The surface this binder covers is a patch of strands bearing two arginines, bordered by loops, one of which offers a valine and a phenylalanine. It belongs to a bacterial DUF2442 domain-containing protein, and our 81-residue minibinder lays two helices across it. Every structure and binding outcome here is computed, and none comes from an assay.

Target sequence: MIAQLNEAAVLHIRFDGRSFDIPLADLDVGHLSSNEEVKRALAGYLNVPEVKFRDYTVDRHERGNLTVRPEAVFG

Starting binder: SKIIATKEQVEILKEIVKILNIRAEERLEIMEDLVKEYYENKGDEELVEILKEEFEKADLEFRIYYAIKDDLAFIVKENEQ

In silico complex, binder last:
Amino acid sequence: MIAQLNEAAVLHIRFDGRSFDIPLADLDVGHLSSNEEVKRALAGYLNVPEVKFRDYTVDRHERGNLTVRPEAVFG
Amino acid sequence: SKIIATKEQVEILKEIVKILNIRAEERLEIMEDLVKEYYENKGDEELVEILKEEFEKADLEFRIYYAIKDDLAFIVKENEQ
């Protein structure tokens, strides 16, 4: 059941005040991809430098979706 | 376990999913703003502790809204086959 939903899984990102849902298949990443692999693929897809996402982390949701968002830099 | 929903119930669920998406998105905006404020005020230790607490709250709320939204979206998808 859950495995079928992974085929439709998306990455959600807010970037420059805009939000995007990008199919993981379009990024060629999955739930086993590292944070660095995800952020690199995302940067390539958005045509921005990888350094833009240096202080971002990847939230991995239970049903296979990802969210890339600012990392907790406090403390 | 599969939840069976009528067509009318599915449409209501879709609206609730939209609301939860908005709330989750608002929490991401809050987290972005708090990180900006942190970098603007790094030397103010008292403020930084407040920002950290607000960030942790927004992070938890985001995770909750997102999880509930995903569960409801799954029910919608199952009933639209």

Residues are the binder's unless assigned to the target. Each candidate is compared with the parent sequence, the best design so far.

Can you tell me whether F74H improves or worsens binding?

Prediction: It improves it. On helix 2, phenylalanine only rests against target R63, whereas histidine keeps that contact and adds a hydrogen bond. A polar ring probably suits the arginine better. F74H is carried forward.

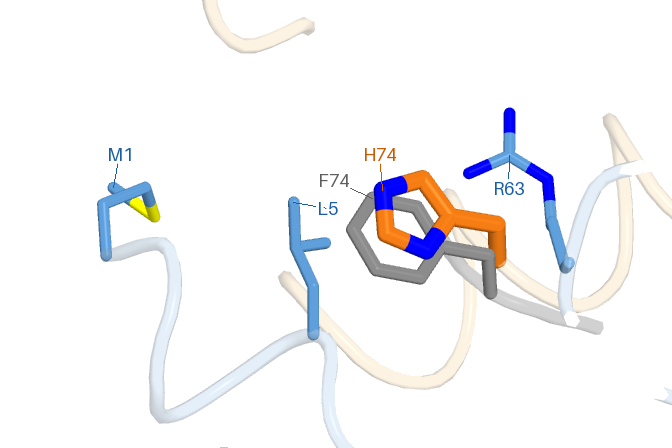
F74H near target M1, L5 and R63, with the old side chain gray, the new one orange and target residues blue. Only one of the repeated predictions is pictured each time, with dashes for its possible hydrogen bonds; the text counts only contacts that most of the models share.

After Y39N/F62Y/D71Q, how well does this binder bind?

Prediction: Probably less well than before. Y62 adds hydrogen bonds to target H61 and T67, but N39 loses the hydrogen bond to target D55, and uncharged Q71 loses the salt bridge to target R63. The losses may outweigh the gain, and the parent sequence stays.

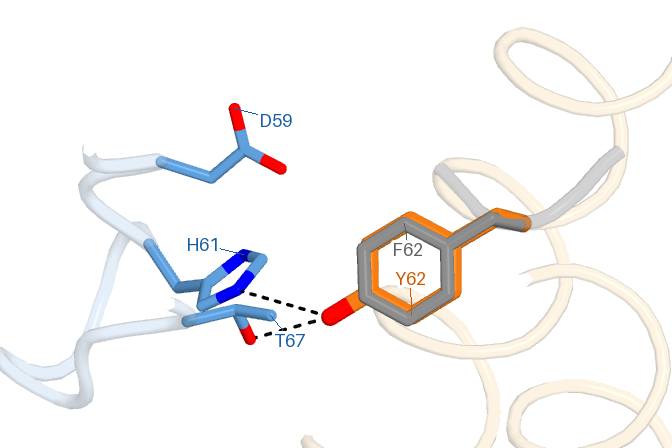
F62Y beside target D59, H61 and T67.

How does V35N/Y66K stack up against the parent sequence?

Prediction: Roughly level. N35 still touches target V73 and adds a hydrogen bond to the backbone of target E71. K66 keeps target H61 but loses tyrosine's bond to target N65. The effects may cancel, and neither mutation is kept.

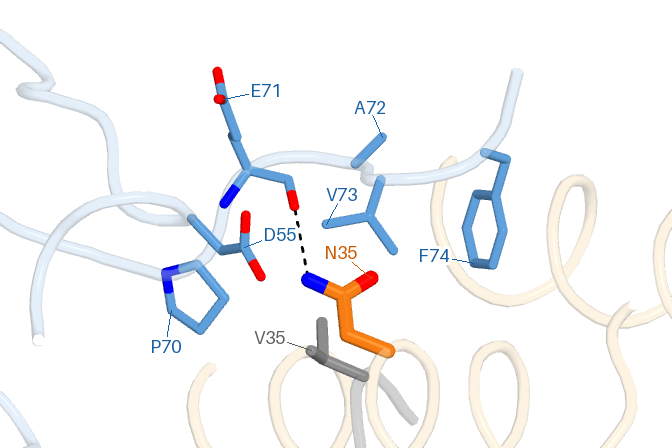
V35N with target D55 and P70 through F74.

How would you describe the binding of L51M beside the parent sequence?

Prediction: It binds much the same. Either side chain lies against target F74, suggesting that this ring accepts both hydrophobic partners. Leucine stays.

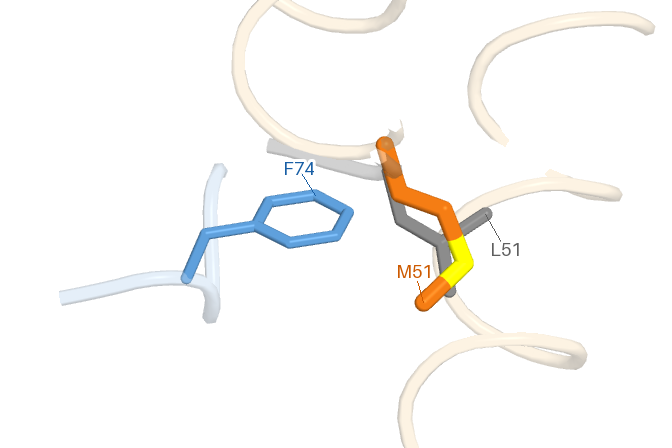
L51M next to target F74.

Does M31Q/E32L make this a better binder?

Prediction: No, a worse one. Q31 trades packing for a hydrogen bond with target R69. L32 touches target R14 and P70 but cannot reproduce glutamate's salt bridge to that arginine or its bonds to the target backbone at D16 and G17. Either exchange could be costly, and both are dropped.

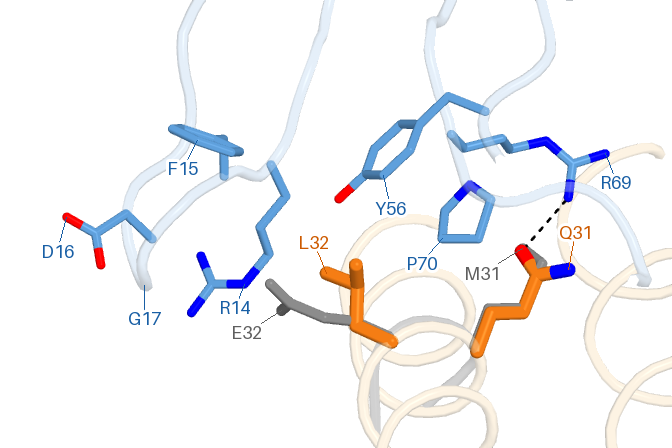
E32L and M31Q among target R14, D16, G17, R69 and P70.

Is V35Q/K69A likely to gain or lose affinity?

Prediction: Likely to gain it. Q35 exchanges valine's contact with target V73 for hydrogen bonds to the target backbone at D55 and E71. K69 has no lasting partner, whereas A69 nestles against target Q4. Meanwhile V17, K18 and N21 pick up target L5, I2 and Q4, respectively, so perhaps the smaller side chain makes room for the target's N-terminal segment. Both mutations enter the parent sequence.

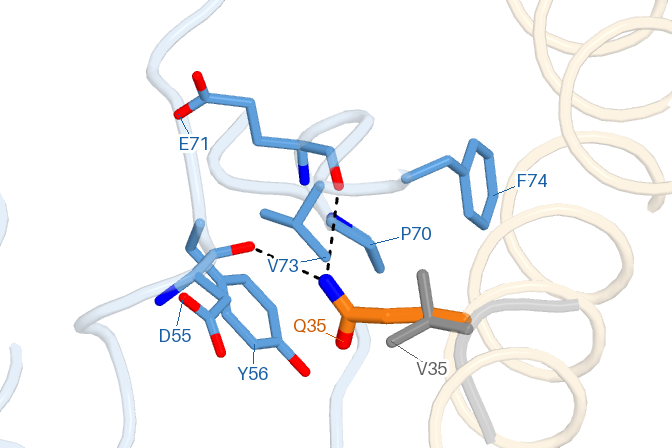
V35Q near target D55, P70, E71 and V73.

Does E25D/I50E/K77R improve or worsen binding?

Prediction: It worsens it. D25 retains glutamate's polar partners, and position 50 stays off the interface. R77 loses a bond to the backbone of target N6 and sits near the like charge of target R63. That repulsion, or a cost of I50E within the binder, could be responsible. We keep none of them.

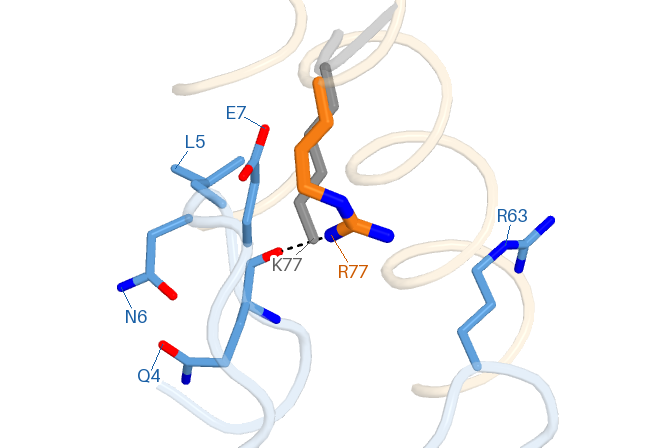
K77R beside target Q4 through E7 and R63.

With Y38G in place, how well does the binder hold on?

Prediction: Probably about as well as before. Tyrosine covers target V73 and F74 and bonds to the former's backbone, while glycine only grazes target F74. K42 gains contact with target G75, but the contacts do not readily explain this tolerance. Y38 stays.

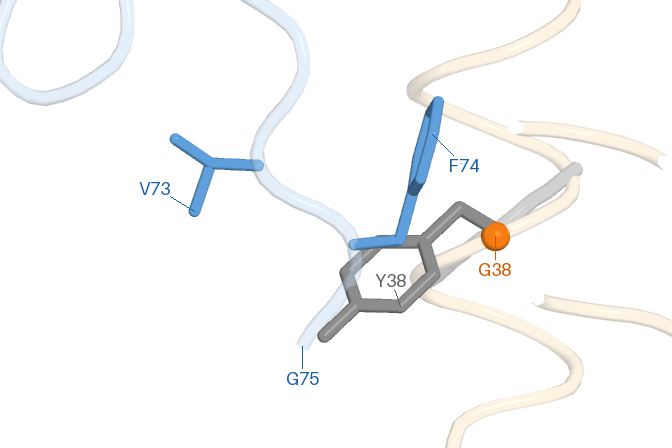
Y38G with target V73, F74 and G75.

Where does A69K/D70E stand against the parent sequence?

Prediction: Far behind it. Both positions lose target Q4, and E70 gives up the salt bridge to target R63, though it bonds to target N65. Helix 1 also loses contacts with target I2, Q4 and L5, as though the longer side chains displace that segment. Both are dropped.

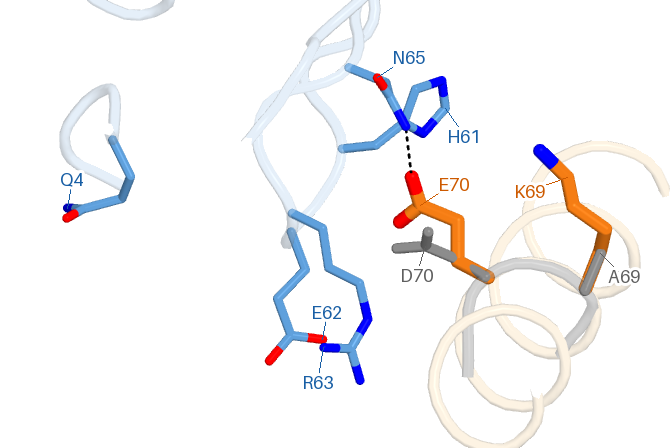
D70E and A69K near target Q4, R63 and N65.

How does E25D alone bind, compared with the parent sequence?

Prediction: About as tightly. The shorter acid still hydrogen-bonds to target H12 and S19 and pairs with target R14. This suggests that the setback with E25D/I50E/K77R involves its other mutations. The parent sequence is unchanged.

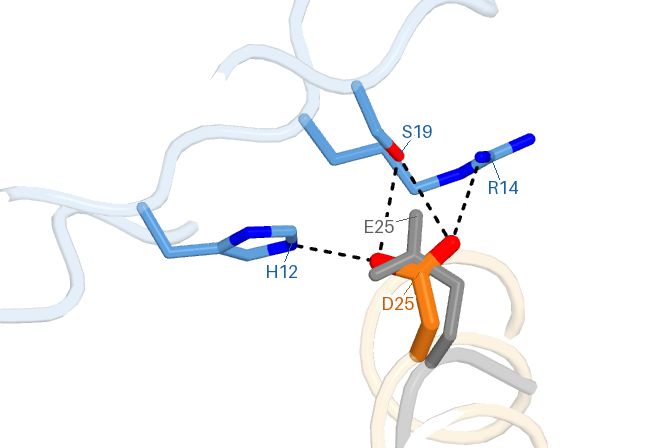
E25D beside target H12, R14 and S19.

Does E25D/L51M/A69K give us a better binder?

Prediction: No, a worse one. M51 keeps target F74, but D25 here lacks the salt bridge to target R14. K69 loses target Q4, and helix 1 again sheds contacts with the target's N-terminus. Since E25D and L51M each look neutral alone, lysine is the likeliest cause. We set this candidate aside.

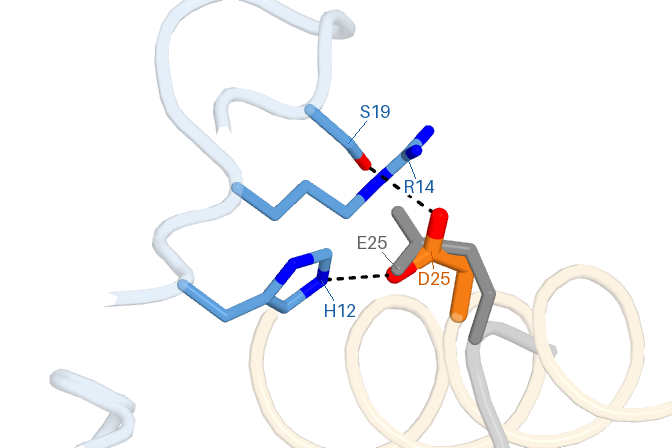
E25D in this candidate, with target H12, R14 and S19.

Would you expect N21D/Y66Q/A69K to gain or lose affinity?

Prediction: It is likely to lose a great deal. All three positions let go of target Q4. D21 also loses target I2, and Q66 loses the bond to target N65. The target's N-terminal segment again seems important, though we cannot divide the blame. Nothing is carried forward.

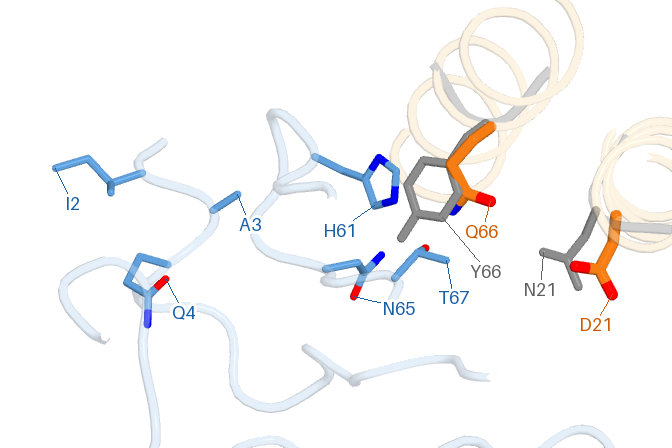
Y66Q and N21D among target I2, Q4, H61 and N65.

Can you tell whether L51R/K52I/Y66F helps or harms binding?

Prediction: It harms it. I52 maintains contact with target F74, but charged R51 leaves that ring. F66 preserves packing against target Q4 and H61, yet has no hydroxyl to bond with target N65. Either loss may matter, and the parent sequence stands.

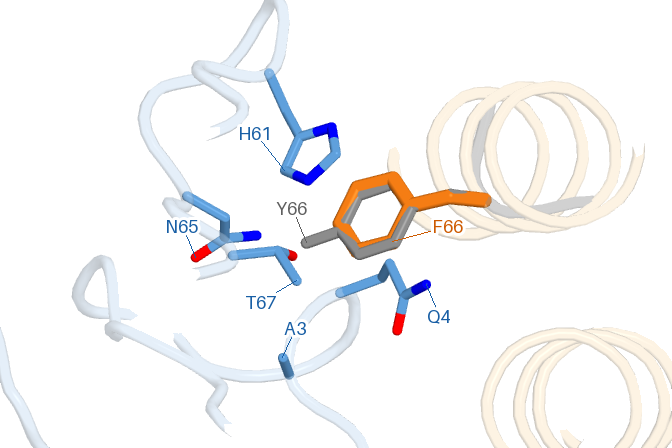
Y66F near target Q4, H61 and N65.

After Q35V, how well does this binder bind?

Prediction: Probably about as well as before. Valine replaces glutamine's bonds to the target backbone with hydrophobic contacts to target V73 and F74. Because undoing V35Q changes so little, K69A probably accounts for their joint gain. Q35 remains.

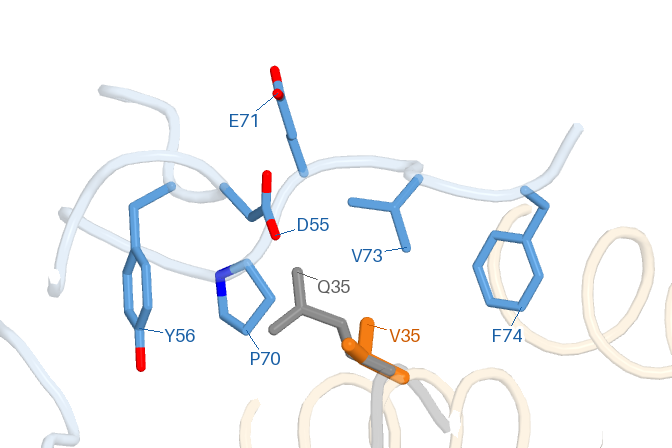
Q35V with target D55, E71, V73 and F74.

How does E25W/Q35N stack up against the parent sequence?

Prediction: Far behind it. Tryptophan spreads over target I2, H12, I13, R14 and S19 but makes none of glutamate's hydrogen bonds or its salt bridge. The shorter N35 loses the backbone bonds to target D55 and E71, and helix 1 loses contacts near the target's N-terminus. Bulk seems a poor substitute for polar pairing here, and neither mutation is kept.

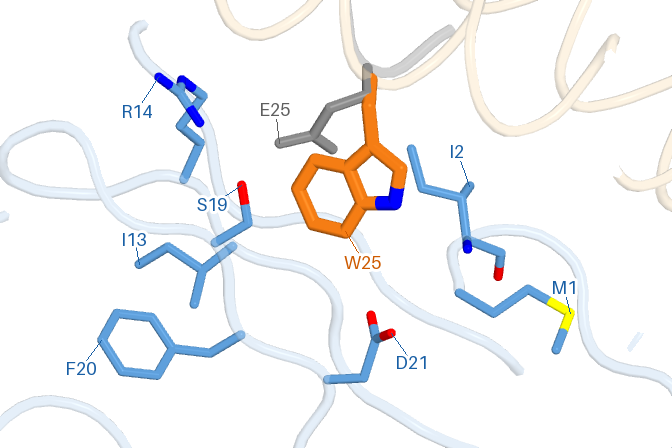
E25W among target I2, I13, R14 and S19.

How would you describe the binding of E25D/E29D/Y39K against the parent sequence?

Prediction: It binds more tightly. Both shortened acids keep their salt bridges to target R14, although E32 loses its own. K39 replaces tyrosine's hydrogen bond to target D55 with a salt bridge. That charge pair is a plausible contributor, but it is not tested alone. All three mutations are carried forward.

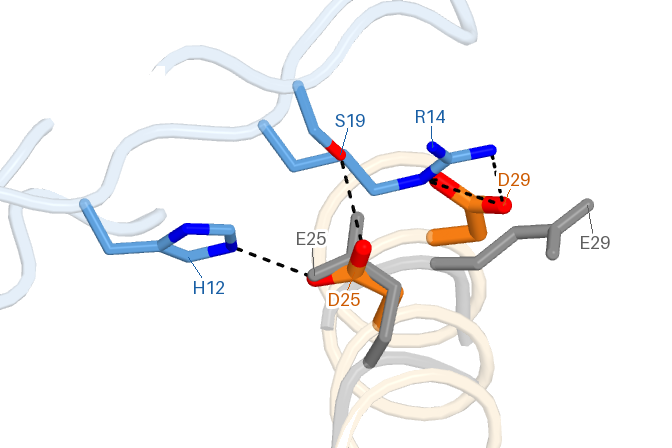
E25D and E29D beside target H12, R14 and S19.

Does D70S/V76L make this a better binder?

Prediction: No, a worse one. Serine offers target R63 a hydrogen bond in place of a salt bridge and loses target Q4. L76, though larger than valine, only brushes target L5. Helix 1 loses contacts there too, suggesting a looser hold on this end of the target. Both are dropped.

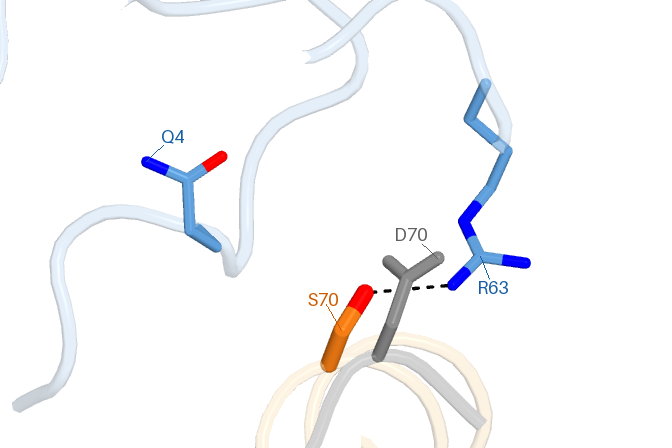
D70S with target Q4 and R63.

Is L51M likely to gain or lose affinity in the present parent sequence?

Prediction: Likely neither; affinity probably holds. Methionine again takes over leucine's contact with target F74. Y38's bond to the backbone of target V73 and K39's packing against target D55 lapse without evident cost. We keep leucine.

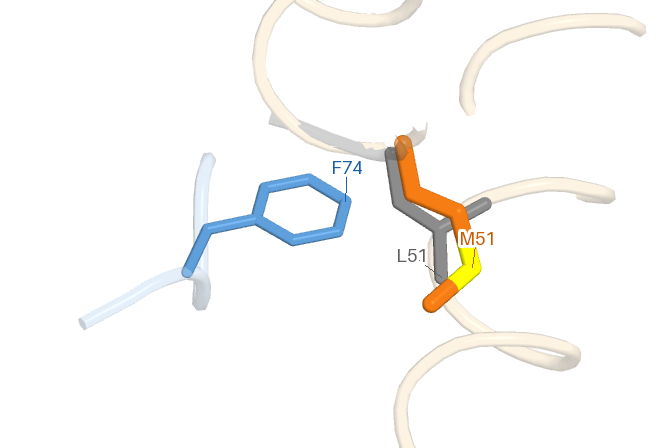
L51M against target F74.

Does F62Q improve or worsen binding?

Prediction: It worsens it. Phenylalanine lies across target H61 and T67, and glutamine gives up both for a hydrogen bond to target D59. D25 also loses its salt bridge to target R14. This strand surface seems to prefer a broad ring, and F62 stays.

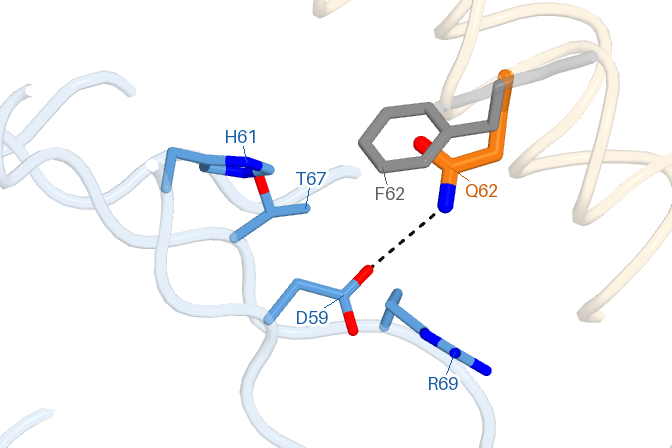
F62Q near target D59, H61, T67 and R69.

The best design overall carries E25D/E29D/V35Q/Y39K/K69A/F74H and is predicted to bind far better than the starting binder.

Final sequence: SKIIATKEQVEILKEIVKILNIRADERLDIMEDLQKEYKENKGDEELVEILKEEFEKADLEFRIYYAIADDLAHIVKENEQ

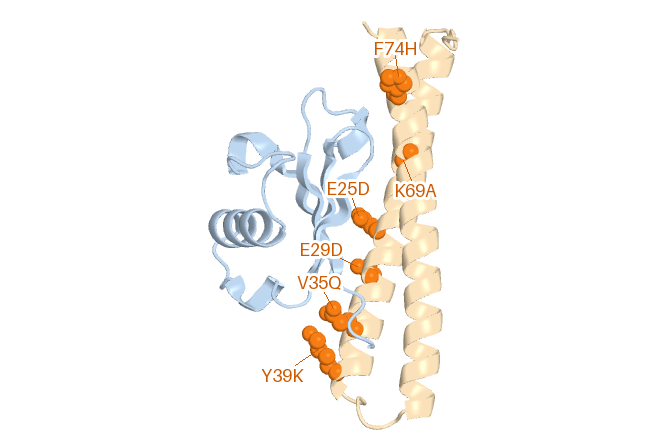
The final complex, with the target pale blue, the binder pale orange and side chains that differ from the start as orange spheres.

So what does this target want from a binder? The predictions favor complementary charges: acids at 25 and 29 for target R14, lysine at 39 for target D55, and aspartates at 70 and 71 for target R63, with histidine at 74 alongside. Over the strands, they favor phenylalanine at 62 against target H61 and T67, and tyrosine at 66, whose hydroxyl can reach target N65. Target F74 accepts leucine or methionine at 51, while 35 and 38 are comparatively forgiving. They also favor a small residue at 69, where alanine appears to let the target's N-terminal segment settle against both helices.

The predictions argue against lysine at 69 and glutamine at 62. With less certainty, because these mutations come in combinations, they discourage a bulky ring at 25, leucine at 32, arginine at 51 and replacing the aspartates at 70 and 71. On this surface, a new hydrogen bond is not expected to be enough when it costs a salt bridge or the ring packing at 62.